# Fitting a minibinder to fungal prefoldin subunit 1

An exposed strand edge asks for backbone hydrogen bonds, nonpolar side chains ask to be covered, and charged groups need either water or a partner. This site on fungal prefoldin subunit 1 poses all three problems for a 90-residue minibinder. Every structure here is a model, and each effect on binding comes from calculation rather than experiment.

Target sequence: MSMNNEALQKVFQEISQKKAFAEQQLVIVRQQKVARTREGRMLQLTASEVSSLPSDTKVYEGVGKMFVCTPIPDVQNRLKAESEALTKEMANLEKKEDYLEKTYTNSKNSLEQVLKGAS

Starting binder: GRELSPEEFLRELVEAARAAEGSPDPRRVEVDGERIDLDRDAAVLKARFGDLVLIEDDVRYAIELPDGIVVPARSEADIERVRAKFAAAQ

Predicted complex (target, then binder):
Amino acid sequence: MSMNNEALQKVFQEISQKKAFAEQQLVIVRQQKVARTREGRMLQLTASEVSSLPSDTKVYEGVGKMFVCTPIPDVQNRLKAESEALTKEMANLEKKEDYLEKTYTNSKNSLEQVLKGAS
Amino acid sequence: GRELSPEEFLRELVEAARAAEGSPDPRRVEVDGERIDLDRDAAVLKARFGDLVLIEDDVRYAIELPDGIVVPARSEADIERVRAKFAAAQ
Repeated sequence: MSMNNEALQKVFQEISQKKAFAEQQLVIVRQQKVARTREGRMLQLTASEVSSLPSDTKVYEGVGKMFVCTPIPDVQNRLKAESEALTKEMANLEKKEDYLEKTYTNSKNSLEQVLKGAS
Repeated sequence: GRELSPEEFLRELVEAARAAEGSPDPRRVEVDGERIDLDRDAAVLKARFGDLVLIEDDVRYAIELPDGIVVPARSEADIERVRAKFAAAQ
């Protein structure tokens, strides 16, 4: 389809903006994935240390400037719930990354086609 | 419908503190009709609840894990082992 010069400039601008947005969002999503992966490792190590404790060990949880004695099973259940929430968040970040990568690639290819048609 | 035991009160305190995370003033909570400042009232709560509450001076010989979890340490070597393990995983 042949377009006039003004219509071509509008299409180029729109696709360029879409590509730039995808690039910006990918940086953010990838940083979030790195942070969530580190949190997952810390959570696993924490759960491992708690699981190795004798059953009569006093364990405390931080609340403001104090630590409150908490039964080991309650600590373990909370760590498990956090791990499950983290796994879900990680899956959502992977879906978002996949979408943004496809948007970036499609936008890049469309810009190349527009430039070819303009030459 | 009965009065809260020390353990029940402190469990409600932990739950209230977690619910307050993300609020404009997460330091202030209410448990069983009592208003509590999680920072200012720490020493008072330590005096009230004894070994069920630790403050920062109490944790000198303990291992602090991520997520604010504190466990007793058997030795300084045990503290070093745990610190090295978590440092290597970062």

At the start, binder L52, L54, G68 and V70 make backbone hydrogen bonds with the target's strands. The binder's first two helices cover target V63, M66 and V68, while its third lies against the target helix bearing M42, T46 and E49. Each step mutates the reference, meaning the best design so far, and is compared with it.

## Step 1: L52R

L52R leaves predicted binding about the same. This binder loop residue hydrogen-bonds to target C69 through its backbone, which arginine does just as leucine did. Binder L38 and A42 lose contacts with target K65 at no evident cost. The starting design remains the reference.

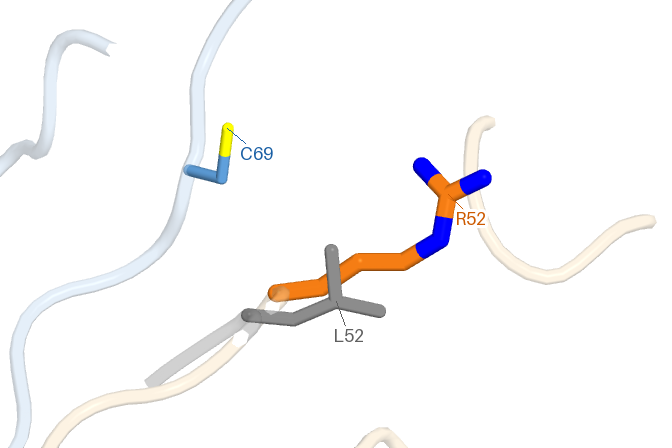
L52R beside target C69, with the old side chain gray, the new one orange and the target blue. Here and below, any dashes link polar atoms that lie close in one sampled model; a bond that most other predictions lack is treated as absent in the text.

## Step 2: V70W

With V70W, predicted binding is far weaker, and valine stays. In the binder's fourth strand, V70 bonds to the backbone of target Y60 and rests against target F67. Tryptophan keeps both contacts and adds packing with Y60, but binder D51 loses its hydrogen bond to that tyrosine, and contacts with target K65 drop away. The large ring may be crowding a well-fitted region.

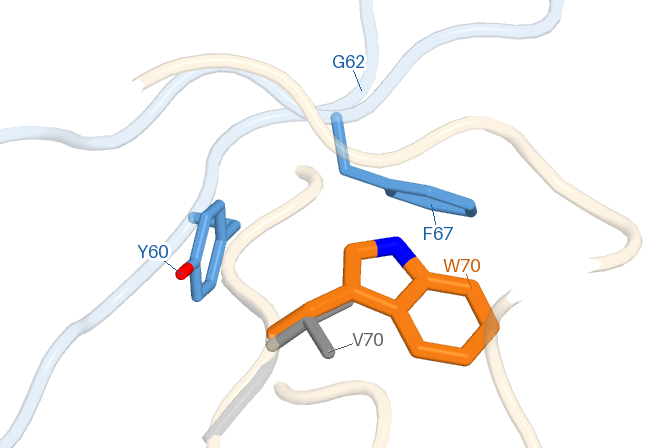
V70W with target Y60, G62 and F67.

## Step 3: I69L

I69L scores level with the reference and is not kept. Isoleucine in the fourth strand touches target V75 and L79, whereas leucine touches target E61 and V75. Moving the branch of an equally sized nonpolar side chain appears to be an even trade.

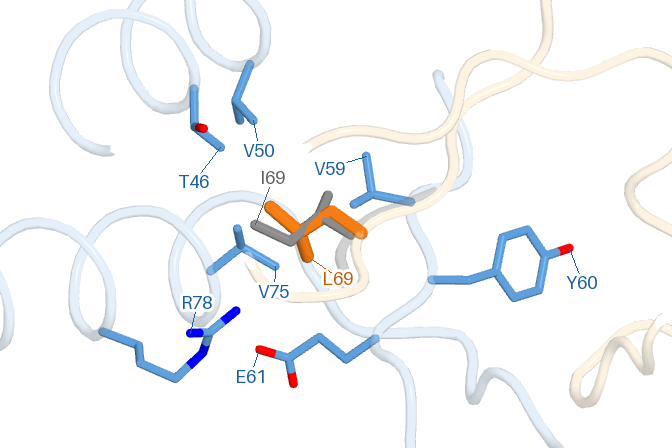
I69L among target T46, V50, V59, Y60, E61, V75 and R78.

## Step 4: E64R

The E64R variant is predicted to bind far more weakly and is discarded. Glutamate in the binder's third strand only grazes target F67, yet with arginine the binder cannot be placed reliably on the target. Charge reversal may disturb the binder itself, but the contacts do not explain the loss.

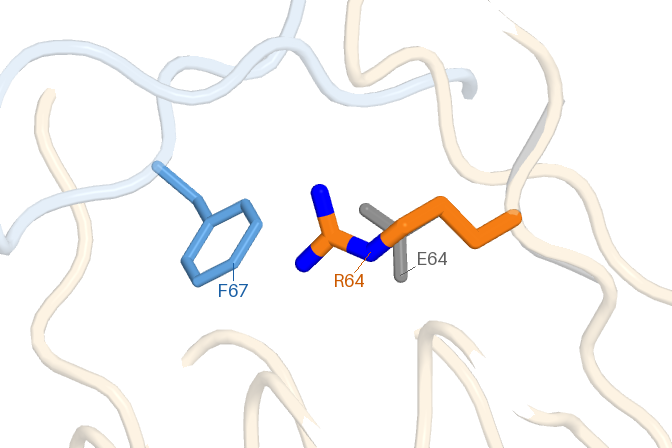
E64R next to target F67.

## Step 5: P66E

P66E makes little difference to predicted binding, so proline stays. This third-strand proline lightly brushes target M42 and T46. Glutamate leans on M42 and makes a backbone hydrogen bond to T46, while binder L54 loses its packing with target F67. The gains and the loss may cancel.

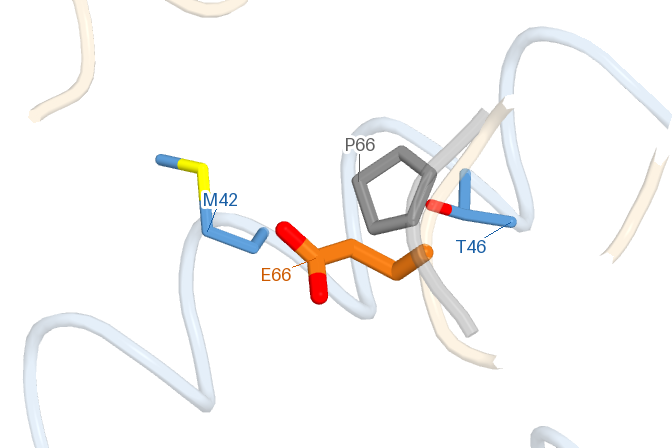
P66E with target M42 and T46.

## Step 6: E12R and E64W

Together, E12R and E64W give stronger predicted binding, and the pair enters the reference. Binder position 12, in the first helix, has no lasting target contact before or after. At position 64, tryptophan settles against target F67, which glutamate hardly reached. Binder P72 also gains contact with target Y60, while binder L54 stops packing against F67.

Covering one aromatic ring with another is a plausible source of the gain, but neither mutation is tested alone, so the credit belongs to the pair.

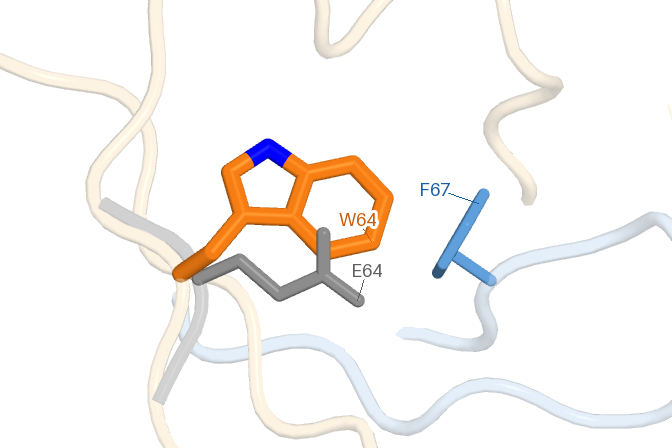
E64W next to target F67.

## Step 7: V70L

V70L scores far below the new reference and is dropped. Like tryptophan before it, leucine preserves the backbone bond to target Y60 and touches both Y60 and F67. Binder P72 moves from target Y60 to T57, and binder P66 leaves target T46. Both replacements are larger than valine and lack its strand-favoring beta branch, which suggests that compact shape matters here.

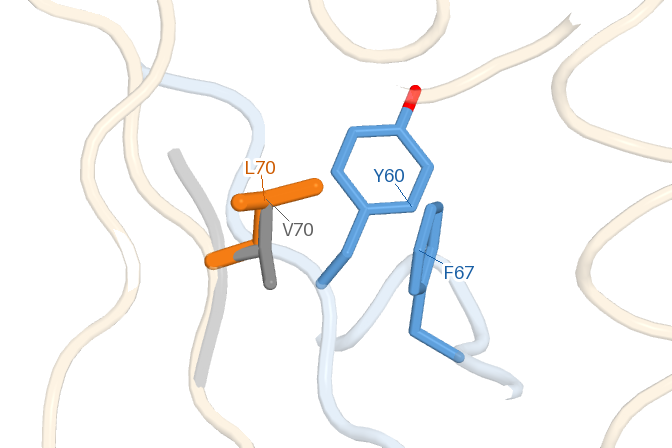
V70L with target Y60 and F67.

## Step 8: R11H and L38R

Predicted binding is far weaker with R11H and L38R, and neither is kept. In the reference, first-helix R11 only skims target D74, while loop residue L38 covers target V63 and bonds to the backbone of target K65. The variant yields no dependable placement. Putting a charge against nonpolar V63 could be costly, although the histidine may also contribute.

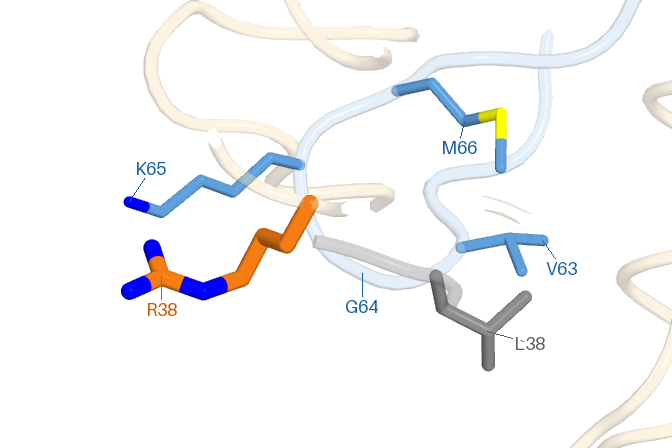
L38R overlaid on the earlier design's pose, with target V63, G64, K65 and M66.

## Step 9: A17G and R18F

The combination of A17G and R18F scores far below the reference, which stands. In the first helix, A17 just reaches target V63, and R18 forms a salt bridge with target E61 while lying against the like-charged target R78. Neither replacement holds a steady contact. The binder shifts, and its L10 and V14 lose their packing on the target's strands. The missing salt bridge and glycine's tendency to loosen helices are both possible causes.

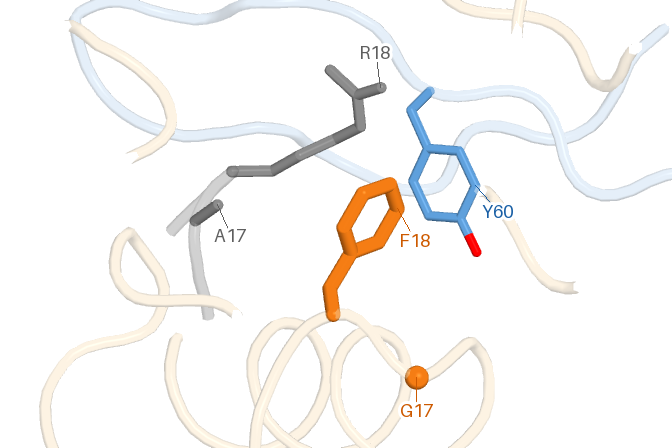
R18F and A17G with target Y60, the old binder overlaid on the new pose.

## Step 10: D67R

With D67R, the binder is predicted to bind more tightly, and this variant becomes the reference. Aspartate in this binder loop sits near target E82, bringing negative charges together. Arginine instead forms salt bridges with target E39 and E82, lies along E39 and L43, and makes a backbone hydrogen bond to target R78. The gain belongs to this single mutation, and probably comes from turning repulsion into attraction with a side chain long enough to pack as well.

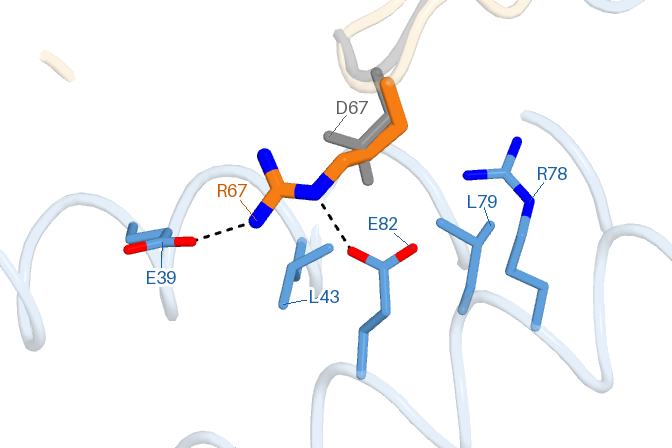
D67R among target E39, L43, R78, L79 and E82.

## Step 11: L45F and I55T

Predicted binding is essentially unchanged by L45F and I55T, so they are not carried forward. In the binder's second helix, phenylalanine covers target M66 as leucine did. Loop position 55 stays on the fringe of target K65 and F67 with either side chain. Binder E56 gains contact with those residues while binder L13 and V53 leave M66, apparently a balanced exchange.

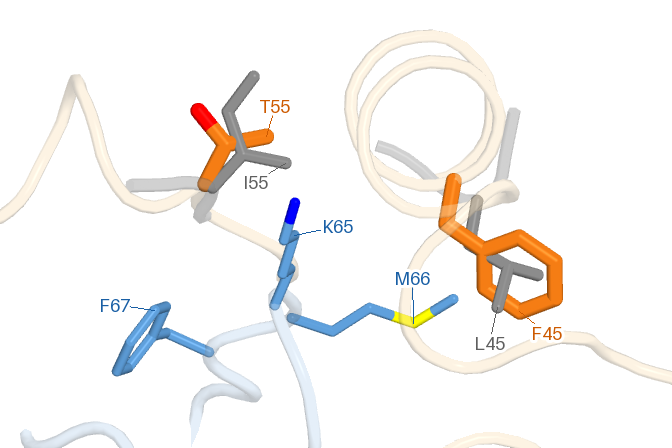
L45F and I55T with target K65, M66 and F67.

## Step 12: G68Y

G68Y scores below the reference, and glycine stays. The backbone hydrogen bond from this binder loop to target G62 survives, and tyrosine adds packing there, so the contacts offer no clear explanation. The loop may need a backbone shape that glycine adopts more easily.

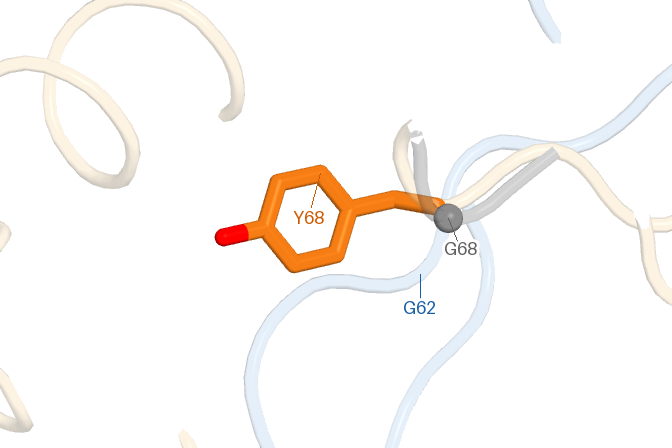
G68Y beside target G62.

## Step 13: L54V and F86E

A binder carrying L54V and F86E is predicted to bind far more weakly and is set aside. At loop position 54, valine retains leucine's packing with target Y60 and its backbone bond to target F67. In the third helix, F86 spans target M42, L45 and T46, whereas glutamate reaches only L45. Losing aromatic cover on this largely nonpolar patch is a likely cost, though the two mutations are not separated and contacts with target V63, K65 and M66 also change.

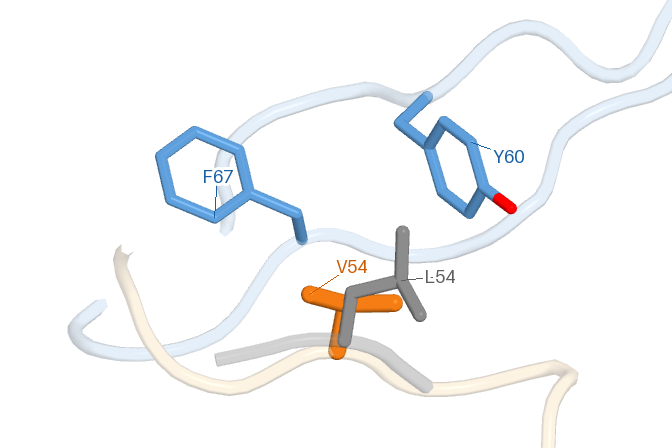
L54V with target Y60 and F67.

## Step 14: L65S and R67G

L65S with R67G makes predicted binding far weaker, and the reference holds. Third-strand L65 lies across target T46 and E49, but serine keeps only T46. Glycine at binder position 67 gives up the salt bridges to target E39 and E82, leaving faint contact with target G62 and R78. Both mutations remove contact with the target's helices, so both may contribute.

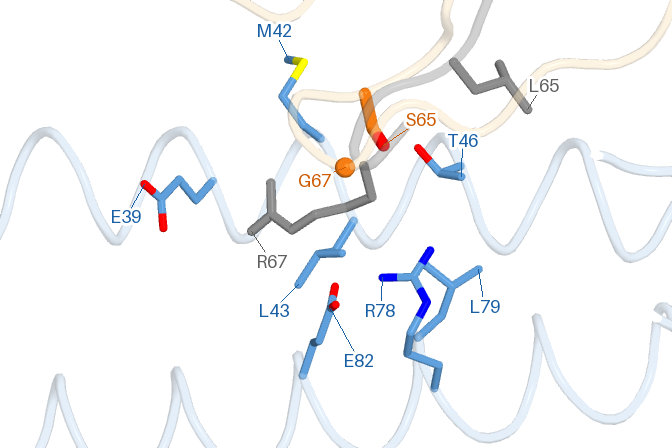
R67G and L65S among target E39, M42, L43, T46, R78, L79 and E82.

## Step 15: L65A

L65A alone scores far below the reference and is not retained. Alanine scarcely reaches target T46 and loses E49, and neighboring binder P66 also comes off T46. Because binder R67 is still present, this step isolates the cost of shortening L65. Leucine seems to supply bulk against the target helix that neither alanine nor serine can match.

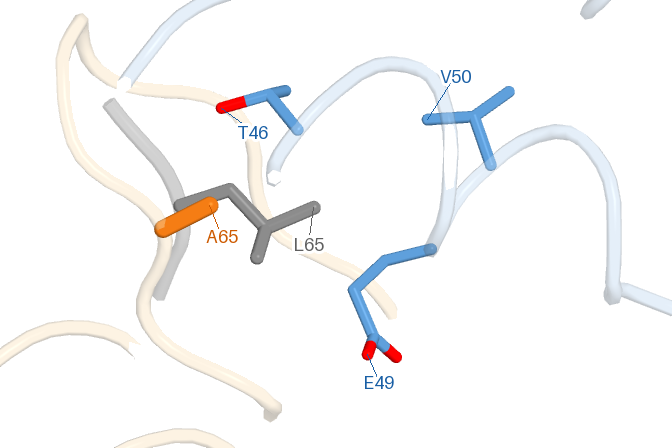
L65A with target T46, E49 and V50.

## Step 16: L13F

L13F scores about the same as the reference, so leucine stays. This first-helix residue touches target M66, and phenylalanine extends the contact to target V63 and V68. Meanwhile, binder A17 leaves V63, binder D39 loses its hydrogen bond to target K65, and binder Q90 leaves target M42. These losses may offset the broader local packing.

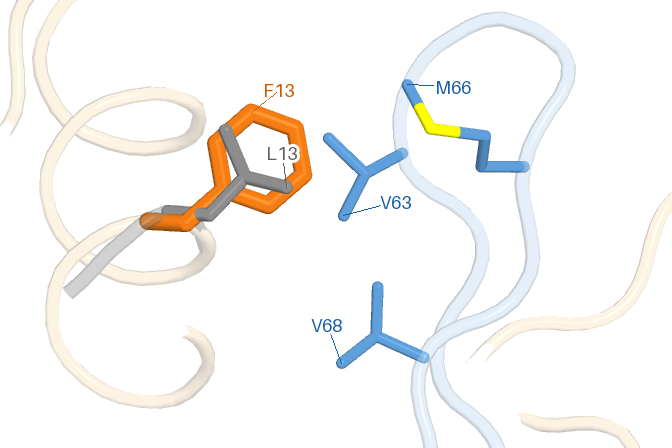
L13F with target V63, M66 and V68.

## Step 17: L45D and L54M

With L45D and L54M, predicted binding is far weaker, and both are rejected. Binder L45 had covered target M66, while binder L54 had packed against target Y60 and bonded to the backbone of target F67. Neither new residue stays in touch with the target, and the binder shifts position. Aspartate is a poor partner for methionine's nonpolar side chain, but its effect cannot be separated from that of L54M.

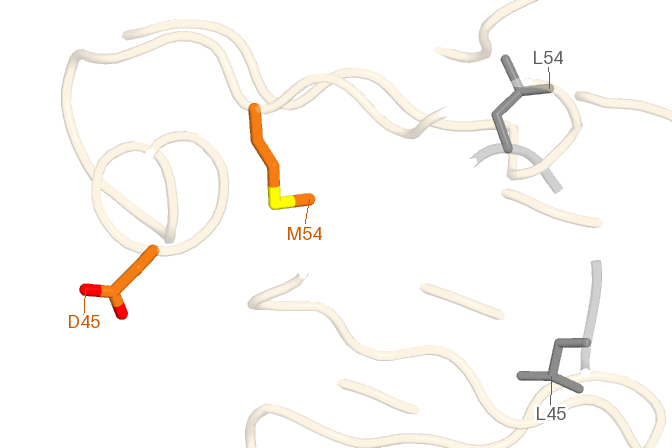
L54M and L45D, with the old binder overlaid on the new pose and no target residue near enough to draw.

## Step 18: L45M and W64T

The variant with L45M and W64T is predicted to bind far more weakly, leaving the reference in place. Binder position 45 loses target M66, position 64 loses target F67, and binder P72 slides from target Y60 to T57. Threonine probably lacks the reach of tryptophan, and flexible methionine may sit less firmly than leucine or phenylalanine. Either mutation, or both, could be responsible.

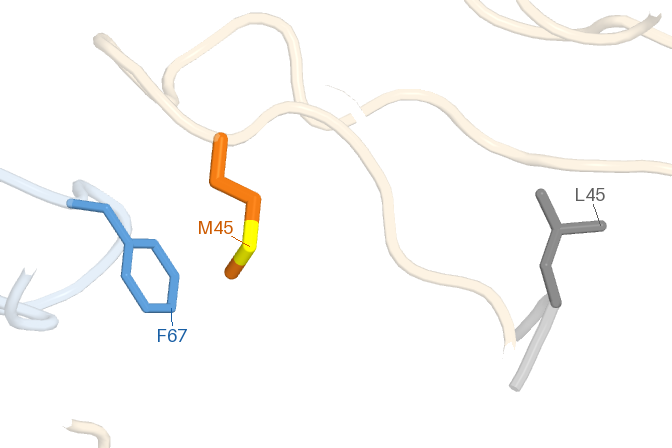
L45M with target F67, the old binder overlaid on the new pose.

## The final design: E12R, E64W and D67R

The best design is the one from step 10, which carries E12R, E64W and D67R. Its predicted binding is far stronger than that of the starting binder, and its interface is modelled with confidence.

Final binder: GRELSPEEFLRRLVEAARAAEGSPDPRRVEVDGERIDLDRDAAVLKARFGDLVLIEDDVRYAIWLPRGIVVPARSEADIERVRAKFAAAQ

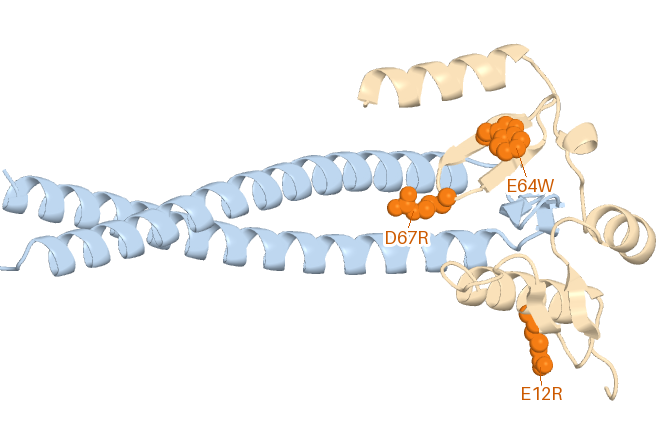
The whole final complex, with the target pale blue, the binder pale orange and the side chains of E12R, E64W and D67R as orange spheres.

## What this target wants from a binder

The predictions favor backbone pairing with the target's strands through binder positions 52, 54, 68 and 70, surrounded by well-fitted nonpolar side chains. Glycine is preferred to tyrosine at 68, and valine to larger residues at 70. Binder L10, L13, V14, L38 and L45 cover the patch formed by target V63, M66 and V68. Tryptophan at 64 suits target F67, although its benefit is seen only alongside E12R.

Against the target's helices, the clearest predicted preferences are leucine-sized bulk at binder position 65 and a long, positive side chain at 67, within reach of target E39 and E82. Paired mutations also suggest keeping binder R18 for target E61 and aromatic F86 for target M42, L45 and T46. Binder positions 13, 52, 66 and 69 tolerate the substitutions tried.

The predictions argue against enlarging binder positions 68 or 70, shrinking 65, placing arginine at 64, or leaving an acid at 67. With less certainty, they also disfavor charged side chains at binder positions 38, 45 and 86, which face nonpolar parts of the target.